Target, a bacterial glutaredoxin family protein: MPEVTVYTTSTCPWCSKLKSFLKEEGISFTEVNVGEDPEAARRMVKLTGQRSVPVTTIDEQIIIGYDPDGIRAALADVEAGES

Starting antibody Fv: VH: QVQLPESGPRLVKPSETLSLTCSVSGESIDGNNNYLTWIRQHPGKGLEWIGNIEAGGGTEYSPSLKTRLTISIDTSKNQFYLRLNSATAADTAVYYCARYMLLRIKKYNSTLALAVWGQGTTVTVSS VL: DIVMTQSPLSLPVTPGEPASISCRSSQSLVFLKRRNLLDWYLQKPGQSPQLLIYLASNRLSGVPDRFSGSGSGTYFTLKISRVEAEDVGVYYCMQGLGAPYTFGQGTKVEIK

In silico complex, binder last:
């Protein structure tokens, strides 16, 4: 199964929308709140070059922003390779 | 094109503060991908990372310099700064500012790499 | 600190011949399963360093295809398939995994 992580803050409307999308699609994920964890915020900046949330990682793939189509494509690629 | 000229005094006396400015042109440092770096190179030697700063003010410092080092940012002037207190002759070097650039790779992936460098400025610490 | 060790430190070459430079790290540079946080730079005489290769094997746009990077974990190689006069300078590997971010000692490539 792919490892899905979403980097968020508590006050991010697009993060709320992204989490709703993932839940509606039945996608399990780990949430990392970078507003409450400065070390996690630094890791996210190192991954993406920016502080903006949401950021989604799916194994080694990184999807910046609210991008349902990108997330679906990344998951489809992982599922095809694992089949 | 993004340019990062370094400026500041070229001669610093021992025990004084080494202060440099990196003026960024061609792109705002208040936006995404604003992860900025100071690096130095001692005469005839290799490269040494000094520290990073990002737009929100978060810093990472080399442990060997941390007690003397301050890196700061002024987004209204599109500049970031190096202050190294209590200078010694060992701080004589060429100082570079540099900027991470967001680079795309396959599969919707991206990464940071230190792709934009200033021309460097020589600082001599001598009495 | 992650120690980066380059070999050789000096590499005299004949134009048109291949060149190979290795870089070894004191610990694995892998992040997020398959990302090797290893970059290669060239510092030509009198110039600032310039990025050649990022994530071990990705050539920066504009870098000639005679440059290639490979390797994983703790051992990495930069190859120049046919050296040209403009390729002289000092080559550095750099790890991006953890502060302090460290460079190899440099490999001086020069025409013999």
């Amino acid at each position: 199964m792919p490892e899905v992580t979403v980097y968020t803050t508590s006050t991010c409307p697009w993060c709320s929308k992204l989490k709703s999308f993932l839940k509606e699609e039945g996608i399990s994920f780990t949430e990392v709140n970078v507003g409450e964890d400065p070390e996690a915020a630094r890791r996210m900046v190192k991954l993406t070059g920016q502080r903006s949330v949401p950021v989604t990682t799916i194994d080694e793939q990184i999807i910046i922003g609210y991008d349902p189509d990108g997330i679906r494509a990344a998951l489809a690629d992982v599922e095809a390779g694992e089949s | 094109q993004v340019q990062l000229p370094e400026s500041g005094p070229r001669l610093v006396k021992p025990s004084e503060t080494l202060s440099l400015t990196c003026s960024v042109s061609g792109e705002s440092i208040d936006g995404n991908n604003n992860y900025l770096t100071w690096i130095r190179q001692h005469p005839g030697k290799g490269l040494e990372w000094i520290g990073n700063i990002e737009a929100g003010g978060g810093t990472e410092y080399s442990p060997s310099l941390k007690t003397r080092l301050t890196i700061s940012i002024d987004t209204s002037k599109n500049q970031f700064y190096l202050r190294l207190n209590s200078a010694t002759a060992a701080d004589t070097a060429v100082y570079y500012c540099a900027r991470y650039m967001l680079l795309r790779i396959k599969k919707y992936n991206s990464t940071l790499a230190l792709a934009v460098w200033g021309q460097g400025t020589t600082v001599t610490v001598s009495s | 600190d992650i120690v980066m060790t380059q070999s050789p430190l000096s590499l005299p070459v004949t134009p048109g011949e291949p060149a190979s430079i290795s870089c070894r790290s004191s610990q694995s540079l892998v992040f997020l399963k398959r990302r090797n946080l290893l970059d290669w730079y060239l510092q030509k005489p009198g110039q600032s360093p310039q990025l050649l290769i990022y994530l071990a094997s990705n050539r920066l746009s504009g870098v000639p295809d005679r440059f290639s990077g490979s390797g994983s974990g703790t051992y990495f190689t930069l190859k120049i398939s046919r050296v040209e006069a403009e390729d002289v300078g000092v080559y550095y590997c750099m790890q991006g995994l953890g502060a302090p971010y460290t460079f190899g000692q440099g490999t001086k490539v020069e025409i013999k």

The site took in a helical stretch of the target from Glu39 to Thr48, the loop holding Gly49 and Arg51, the strands and turn from Thr57 to Ile63, and a second helix bearing Ala73, Ala74 and Asp77. Antibody residues are numbered sequentially along each chain. All structures and binding effects described here were computed, so however reasonable they look, none is a measurement.

Each round edited the reference, meaning the best design up to that point, and was compared with it. The first reference was the starting Fv, which could not be placed reliably on the target.

## Round 1: CDR-L1 and CDR-L3

Light-chain R34A/L97Y was predicted to be harmful and was dropped. It removed a positive charge from one loop and added an aromatic ring to another. Neither design had a dependable pose, so contacts could not explain the difference.

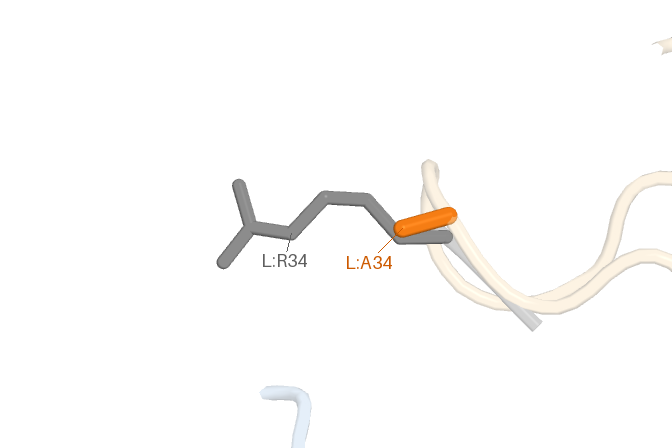
Light-chain R34A, with the old side chain gray and the new one orange; target residues, blue in the close-ups, are too distant to appear here. Dashes in these pictures mark polar contacts in a single prediction; the text goes by what most predictions agree on, which may be fewer bonds.

## Round 2: CDR-H1 and CDR-H3

With heavy-chain N34Y/K107P, the modelled interface improved, and this design became the reference. The Fv now had a credible pose, although Tyr34 only grazed the target's Gly49 and Pro107 made no consistent contact. Proline restricts the backbone and may have helped shape CDR-H3, but the two edits were never separated.

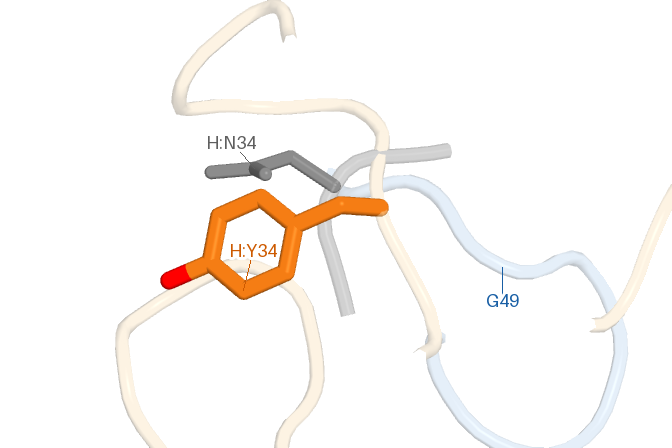
Heavy-chain N34Y beside target Gly49.

## Round 3: CDR-H3

Heavy-chain Y108R raised predicted affinity sharply and was carried forward. The tyrosine had hydrogen-bonded to the target's Gln61 and Asp77 and lain against Gln61, Ile63, Gly70, Ala73 and Ala74. Arginine kept the bond to Gln61 and the packing on Gln61, Ala73 and Ala74, while adding a salt bridge to Asp77 and a backbone-to-backbone hydrogen bond with Ile62. Charge pairing and backbone anchoring apparently outweighed the packing given up here and elsewhere.

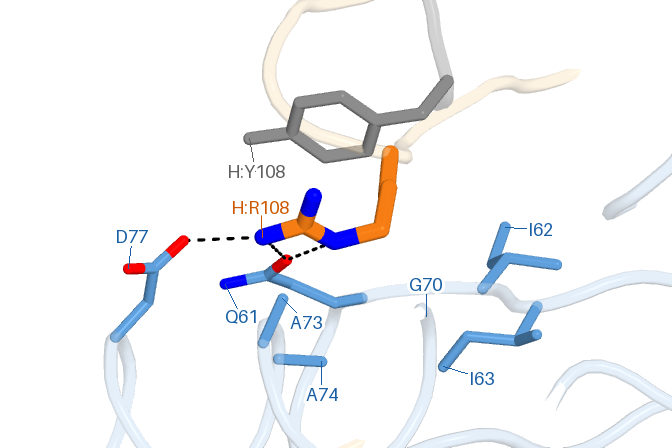
Heavy-chain Y108R among target Gln61, Ile62, Ala73, Ala74 and Asp77.

## Round 4: CDR-H1 and CDR-H3

The modelled interface deteriorated badly with heavy-chain N33R/Y100F, which was discarded. Arg33, like the asparagine before it, merely brushed target Gly49, while Phe100 lost the tyrosine's faint contact with target Lys46. Light-chain Tyr101 also lost its hydrogen bond to Lys46, and heavy-chain Glu60 came near the like-charged target Glu39. Either edit could have been responsible.

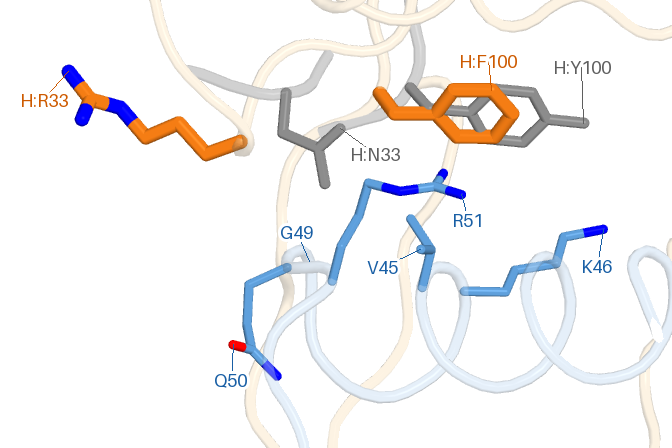
Heavy-chain N33R/Y100F with target Lys46, Gly49 and Arg51.

## Round 5: CDR-H3

Predicted affinity fell steeply with heavy-chain N109V, and asparagine stayed. It had only skimmed target Glu60 and Ile62, whereas valine packed against Glu60 and Gln61. Some packing was gained elsewhere, but heavy-chain Leu102 left target Thr48. A branched, nonpolar side chain may have suited this polar turn poorly.

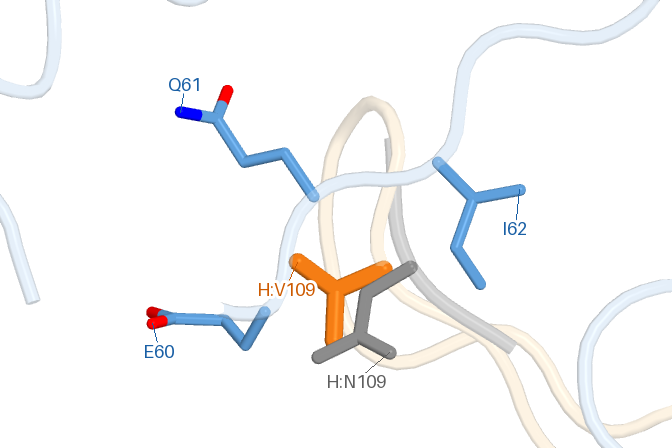
Heavy-chain N109V near target Glu60, Gln61 and Ile62.

## Round 6: CDR-H3

Heavy-chain L102Y/L112Y was predicted to be very harmful and was rejected. Tyr102 kept the leucine's contact with target Thr48 and added Gly49. Leu112, however, had rested on target Val45, Lys46 and Gly49 and shared a backbone hydrogen bond with Lys46; Tyr112 retained only the Gly49 contact. The larger rings may have pushed the loop off the helix end, though neither was tested alone.

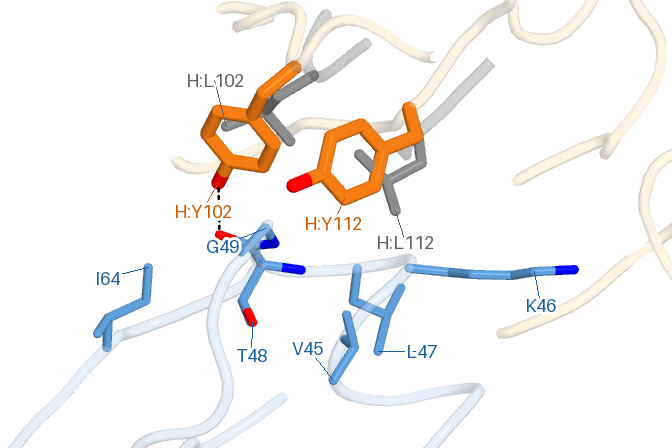
Heavy-chain L102Y/L112Y around target Val45, Lys46, Thr48 and Gly49.

## Round 7: CDR-H2 and CDR-H3

Heavy-chain E54D/T111D lowered predicted affinity, leaving the reference unchanged. The shorter Asp54 preserved the salt bridge to target Arg51. Asp111 hardly reached target Lys46, much like the threonine, and formed no salt bridge. Heavy-chain Tyr100 gained a hydrogen bond to Lys46, but heavy-chain Leu112 slipped off target Val45, a possible cost of the pair.

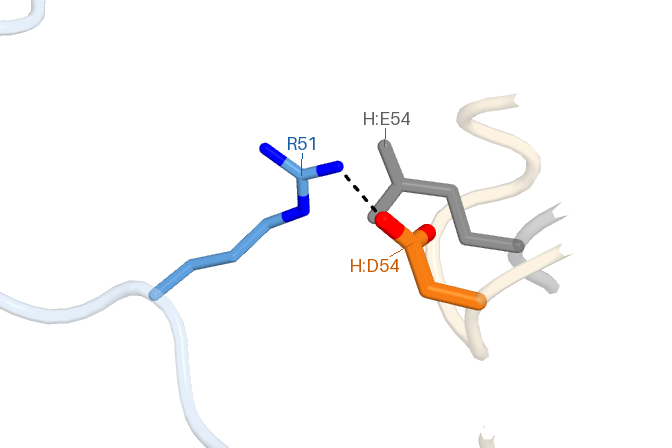
Heavy-chain E54D opposite target Arg51.

## Round 8: CDR-H3

Under heavy-chain Y100R, the modelled interface deteriorated severely, so tyrosine was retained. The edit replaced a light, neutral contact with a positive charge close to target Lys46. Repulsion probably contributed, although it could not explain round 4, where this position held an uncharged phenylalanine.

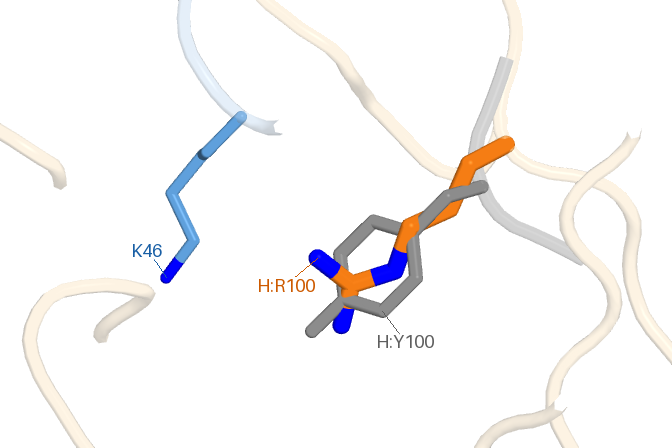
Heavy-chain Y100R next to target Lys46.

## Round 9: CDR-L3

Light-chain Y101L brought a large fall in predicted affinity and was not kept. The tyrosine had hydrogen-bonded to target Lys46; leucine has no polar group to do so and made no lasting contact. Losing the ring may also have weakened support for the neighbouring loops.

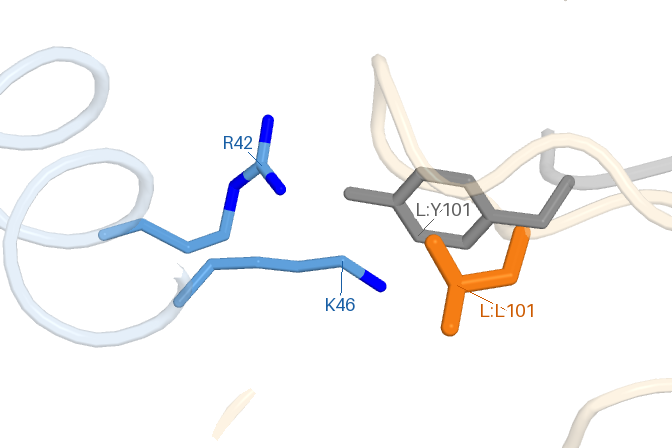
Light-chain Y101L with target Arg42 and Lys46.

## Round 10: CDR-L1

Light-chain F31V was predicted to be highly harmful and was set aside. The phenylalanine had lain against target Arg43 and Leu47, and with valine the complex no longer had a reliable pose. Valine is hydrophobic too, so the ring's reach and broad face probably mattered.

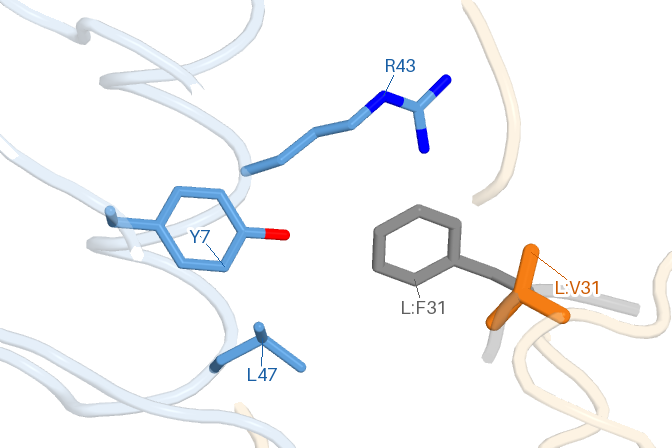
Light-chain F31V with target Tyr7, Arg43 and Leu47.

## Round 11: CDR-L1

Predicted affinity fell heavily with light-chain F31D, and phenylalanine remained. Aspartate might in principle have paired with target Arg43, but the pose became uncertain. Like valine, it lacked the large nonpolar surface that seemed necessary to cover both Arg43 and Leu47.

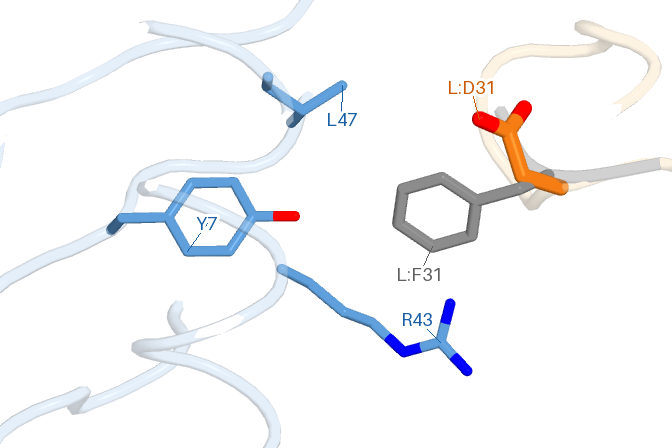
Light-chain F31D with target Tyr7, Arg43 and Leu47.

## Round 12: CDR-L1

The modelled interface deteriorated greatly with light-chain R35S, which went no further. Arginine had packed on target Leu47, whereas the short serine just grazed target Glu60. Light-chain Lys33 also lost its hydrogen bond to the backbone of target Met1, suggesting that the arginine helped seat the whole loop.

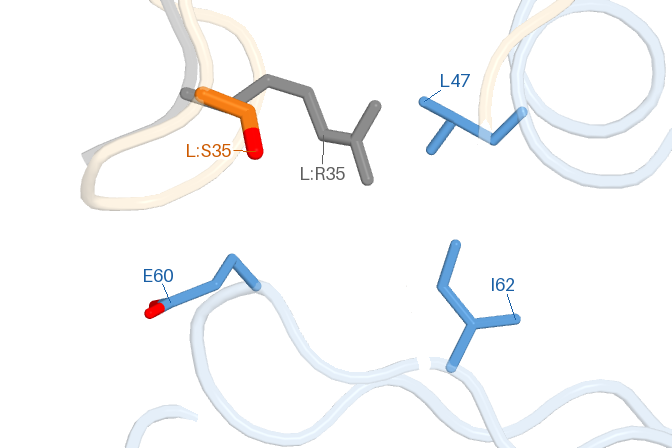
Light-chain R35S near target Leu47, Glu60 and Ile62.

## Round 13: CDR-L3

Predicted affinity rose with light-chain L97F/G98H, and the pair joined the reference. Position 97 kept its backbone hydrogen bond to target Arg43. Gly98 had made no regular contact, but histidine, which can both donate and accept hydrogen bonds, engaged target Glu39 and Arg43. Heavy-chain Tyr35 lost its packing on target Val45. The histidine's bonds were a plausible source of the gain, but no variant isolated them.

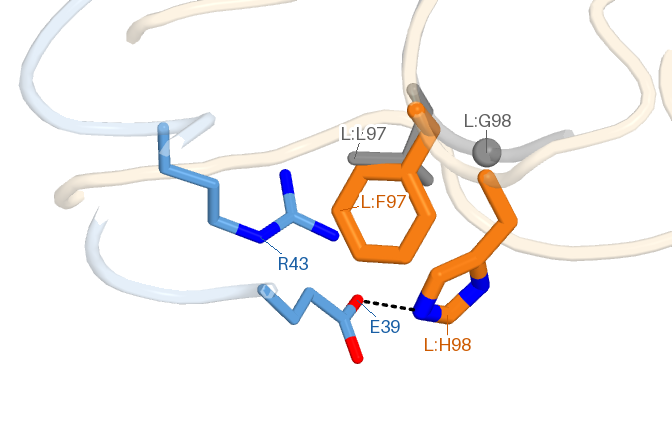
Light-chain L97F/G98H facing target Glu39 and Arg43.

## Round 14: CDR-H2 and CDR-H3

Heavy-chain E54F/N109V was predicted to be harmful and was abandoned. Phe54 traded the salt bridge to target Arg51 for packing on Arg42 and Val45, and heavy-chain Asn32 engaged Arg51 instead. In this reference Asn109 had hydrogen-bonded to the backbone of target Glu60, which valine's side chain cannot do; it packed on Glu60 and Gln61. As in round 5, heavy-chain Leu102 left target Thr48, hinting that valine disturbed CDR-H3.

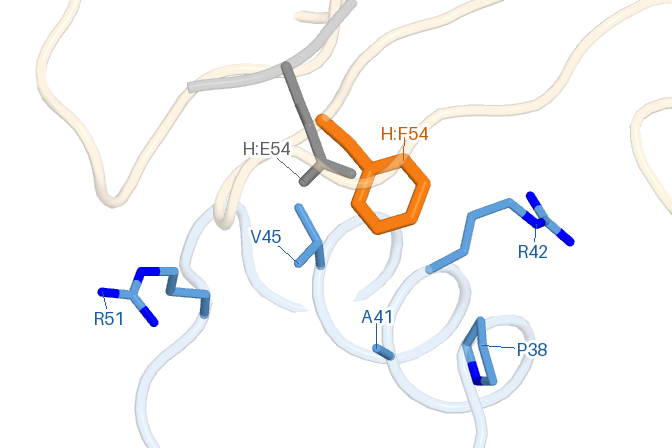
Heavy-chain E54F with target Arg42, Val45 and Arg51.

## Round 15: CDR-L3

Light-chain A99L left predicted affinity essentially unchanged and was not adopted. Leucine reached target Arg42, where alanine had made no stable contact. Amid other small shifts, light-chain Arg34 lost its salt bridge to target Asp59, and light-chain Tyr101 its hydrogen bond to Lys46. Gains and losses may have cancelled, and that hydrogen bond was probably not the whole explanation for round 9.

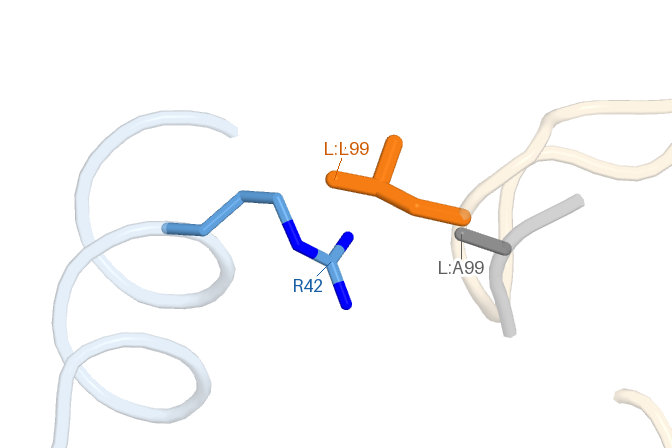
Light-chain A99L beside target Arg42.

## Round 16: CDR-L2 and CDR-L3

Light-chain L60F/A99L was predicted to be harmless but no better, so the reference stood. Neither leucine nor phenylalanine at position 60 held a contact with the target. Leu99 again lay on target Arg42, with much the same shifts as in round 15, so L60F appeared to add little.

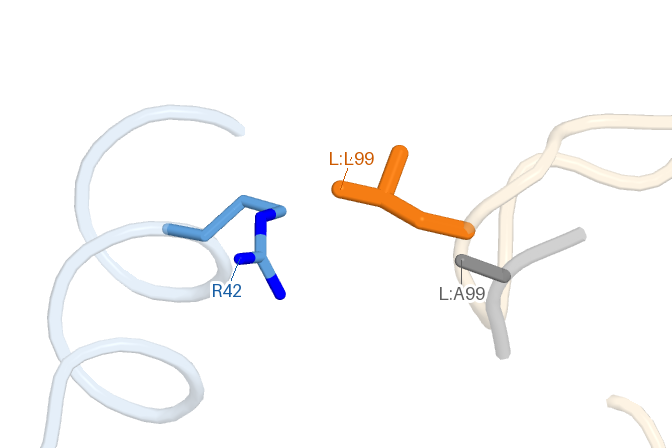
Light-chain A99L, from the paired edit, beside target Arg42.

## Round 17: CDR-H1

The modelled interface neither improved nor deteriorated appreciably with heavy-chain N32S, and the edit was left out. Both small polar residues only brushed target Gly49. The salt bridge from light-chain Arg34 to target Asp59 disappeared again, with no evident cost.

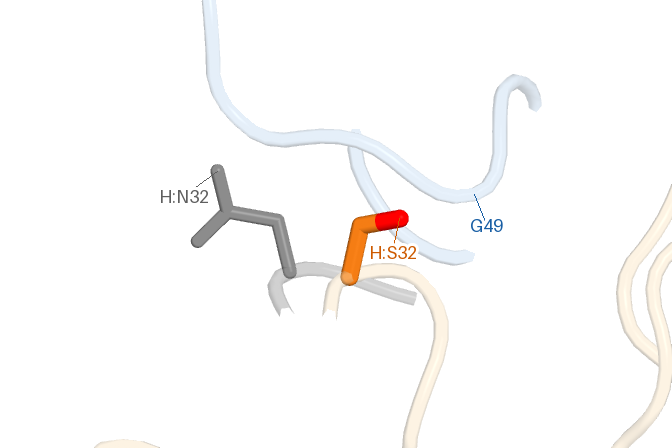
Heavy-chain N32S near target Gly49.

## Round 18: CDR-L1

Light-chain R35I made predicted affinity fall sharply, and arginine was kept. Isoleucine still packed on target Leu47 and added Glu60, while the other shifts resembled those tolerated in round 15, so the contacts did not account for the drop. Since serine also fared poorly, arginine's length or its charge near the acidic Glu60 may have mattered more than packing alone.

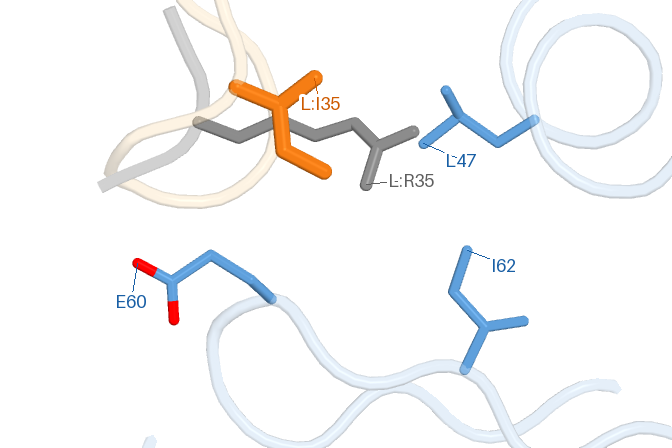
Light-chain R35I near target Leu47, Glu60 and Ile62.

## The resulting design

The best design came from round 13 and carried heavy-chain N34Y/K107P/Y108R and light-chain L97F/G98H. Its modelled interface was confidently placed and greatly improved over the start.

Final sequence: VH: QVQLPESGPRLVKPSETLSLTCSVSGESIDGNNYYLTWIRQHPGKGLEWIGNIEAGGGTEYSPSLKTRLTISIDTSKNQFYLRLNSATAADTAVYYCARYMLLRIKPRNSTLALAVWGQGTTVTVSS VL: DIVMTQSPLSLPVTPGEPASISCRSSQSLVFLKRRNLLDWYLQKPGQSPQLLIYLASNRLSGVPDRFSGSGSGTYFTLKISRVEAEDVGVYYCMQGFHAPYTFGQGTKVEIK

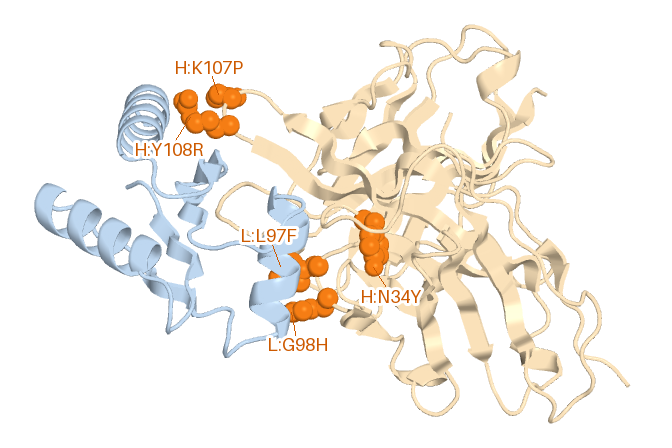
The whole complex, with the target pale blue, the Fv pale orange and side chains that differ from the start as orange spheres.

## What the target wanted

On the target's acidic side, the predictions favored long, positive side chains. Heavy-chain Arg108, paired with Asp77 and anchored to Gln61 and Ile62, gave the clearest single gain. Light-chain Lys33 and Arg34 formed salt bridges around Asp59, Glu60 and Glu82, though their own edits never isolated their value. Heavy-chain position 109 did better with a polar asparagine than with valine.

Around target Val45 to Gly49, the predictions favored closely fitted packing: an aromatic ring at light-chain 31, arginine at light-chain 35, and leucines at heavy-chain 102 and 112. The charged helix face and adjoining loop were met by polar partners, with light-chain His98 at Glu39 and Arg43, light-chain Tyr101 at Lys46, and heavy-chain Glu60 and Glu54 at Arg42 and Arg51 respectively.

The predictions argued against placing positive charge beside target Lys46, shrinking light-chain Phe31, Arg35 or Tyr101, and enlarging both CDR-H3 leucines together. Extra hydrophobic contact with the target's polar residues did not by itself raise predicted affinity.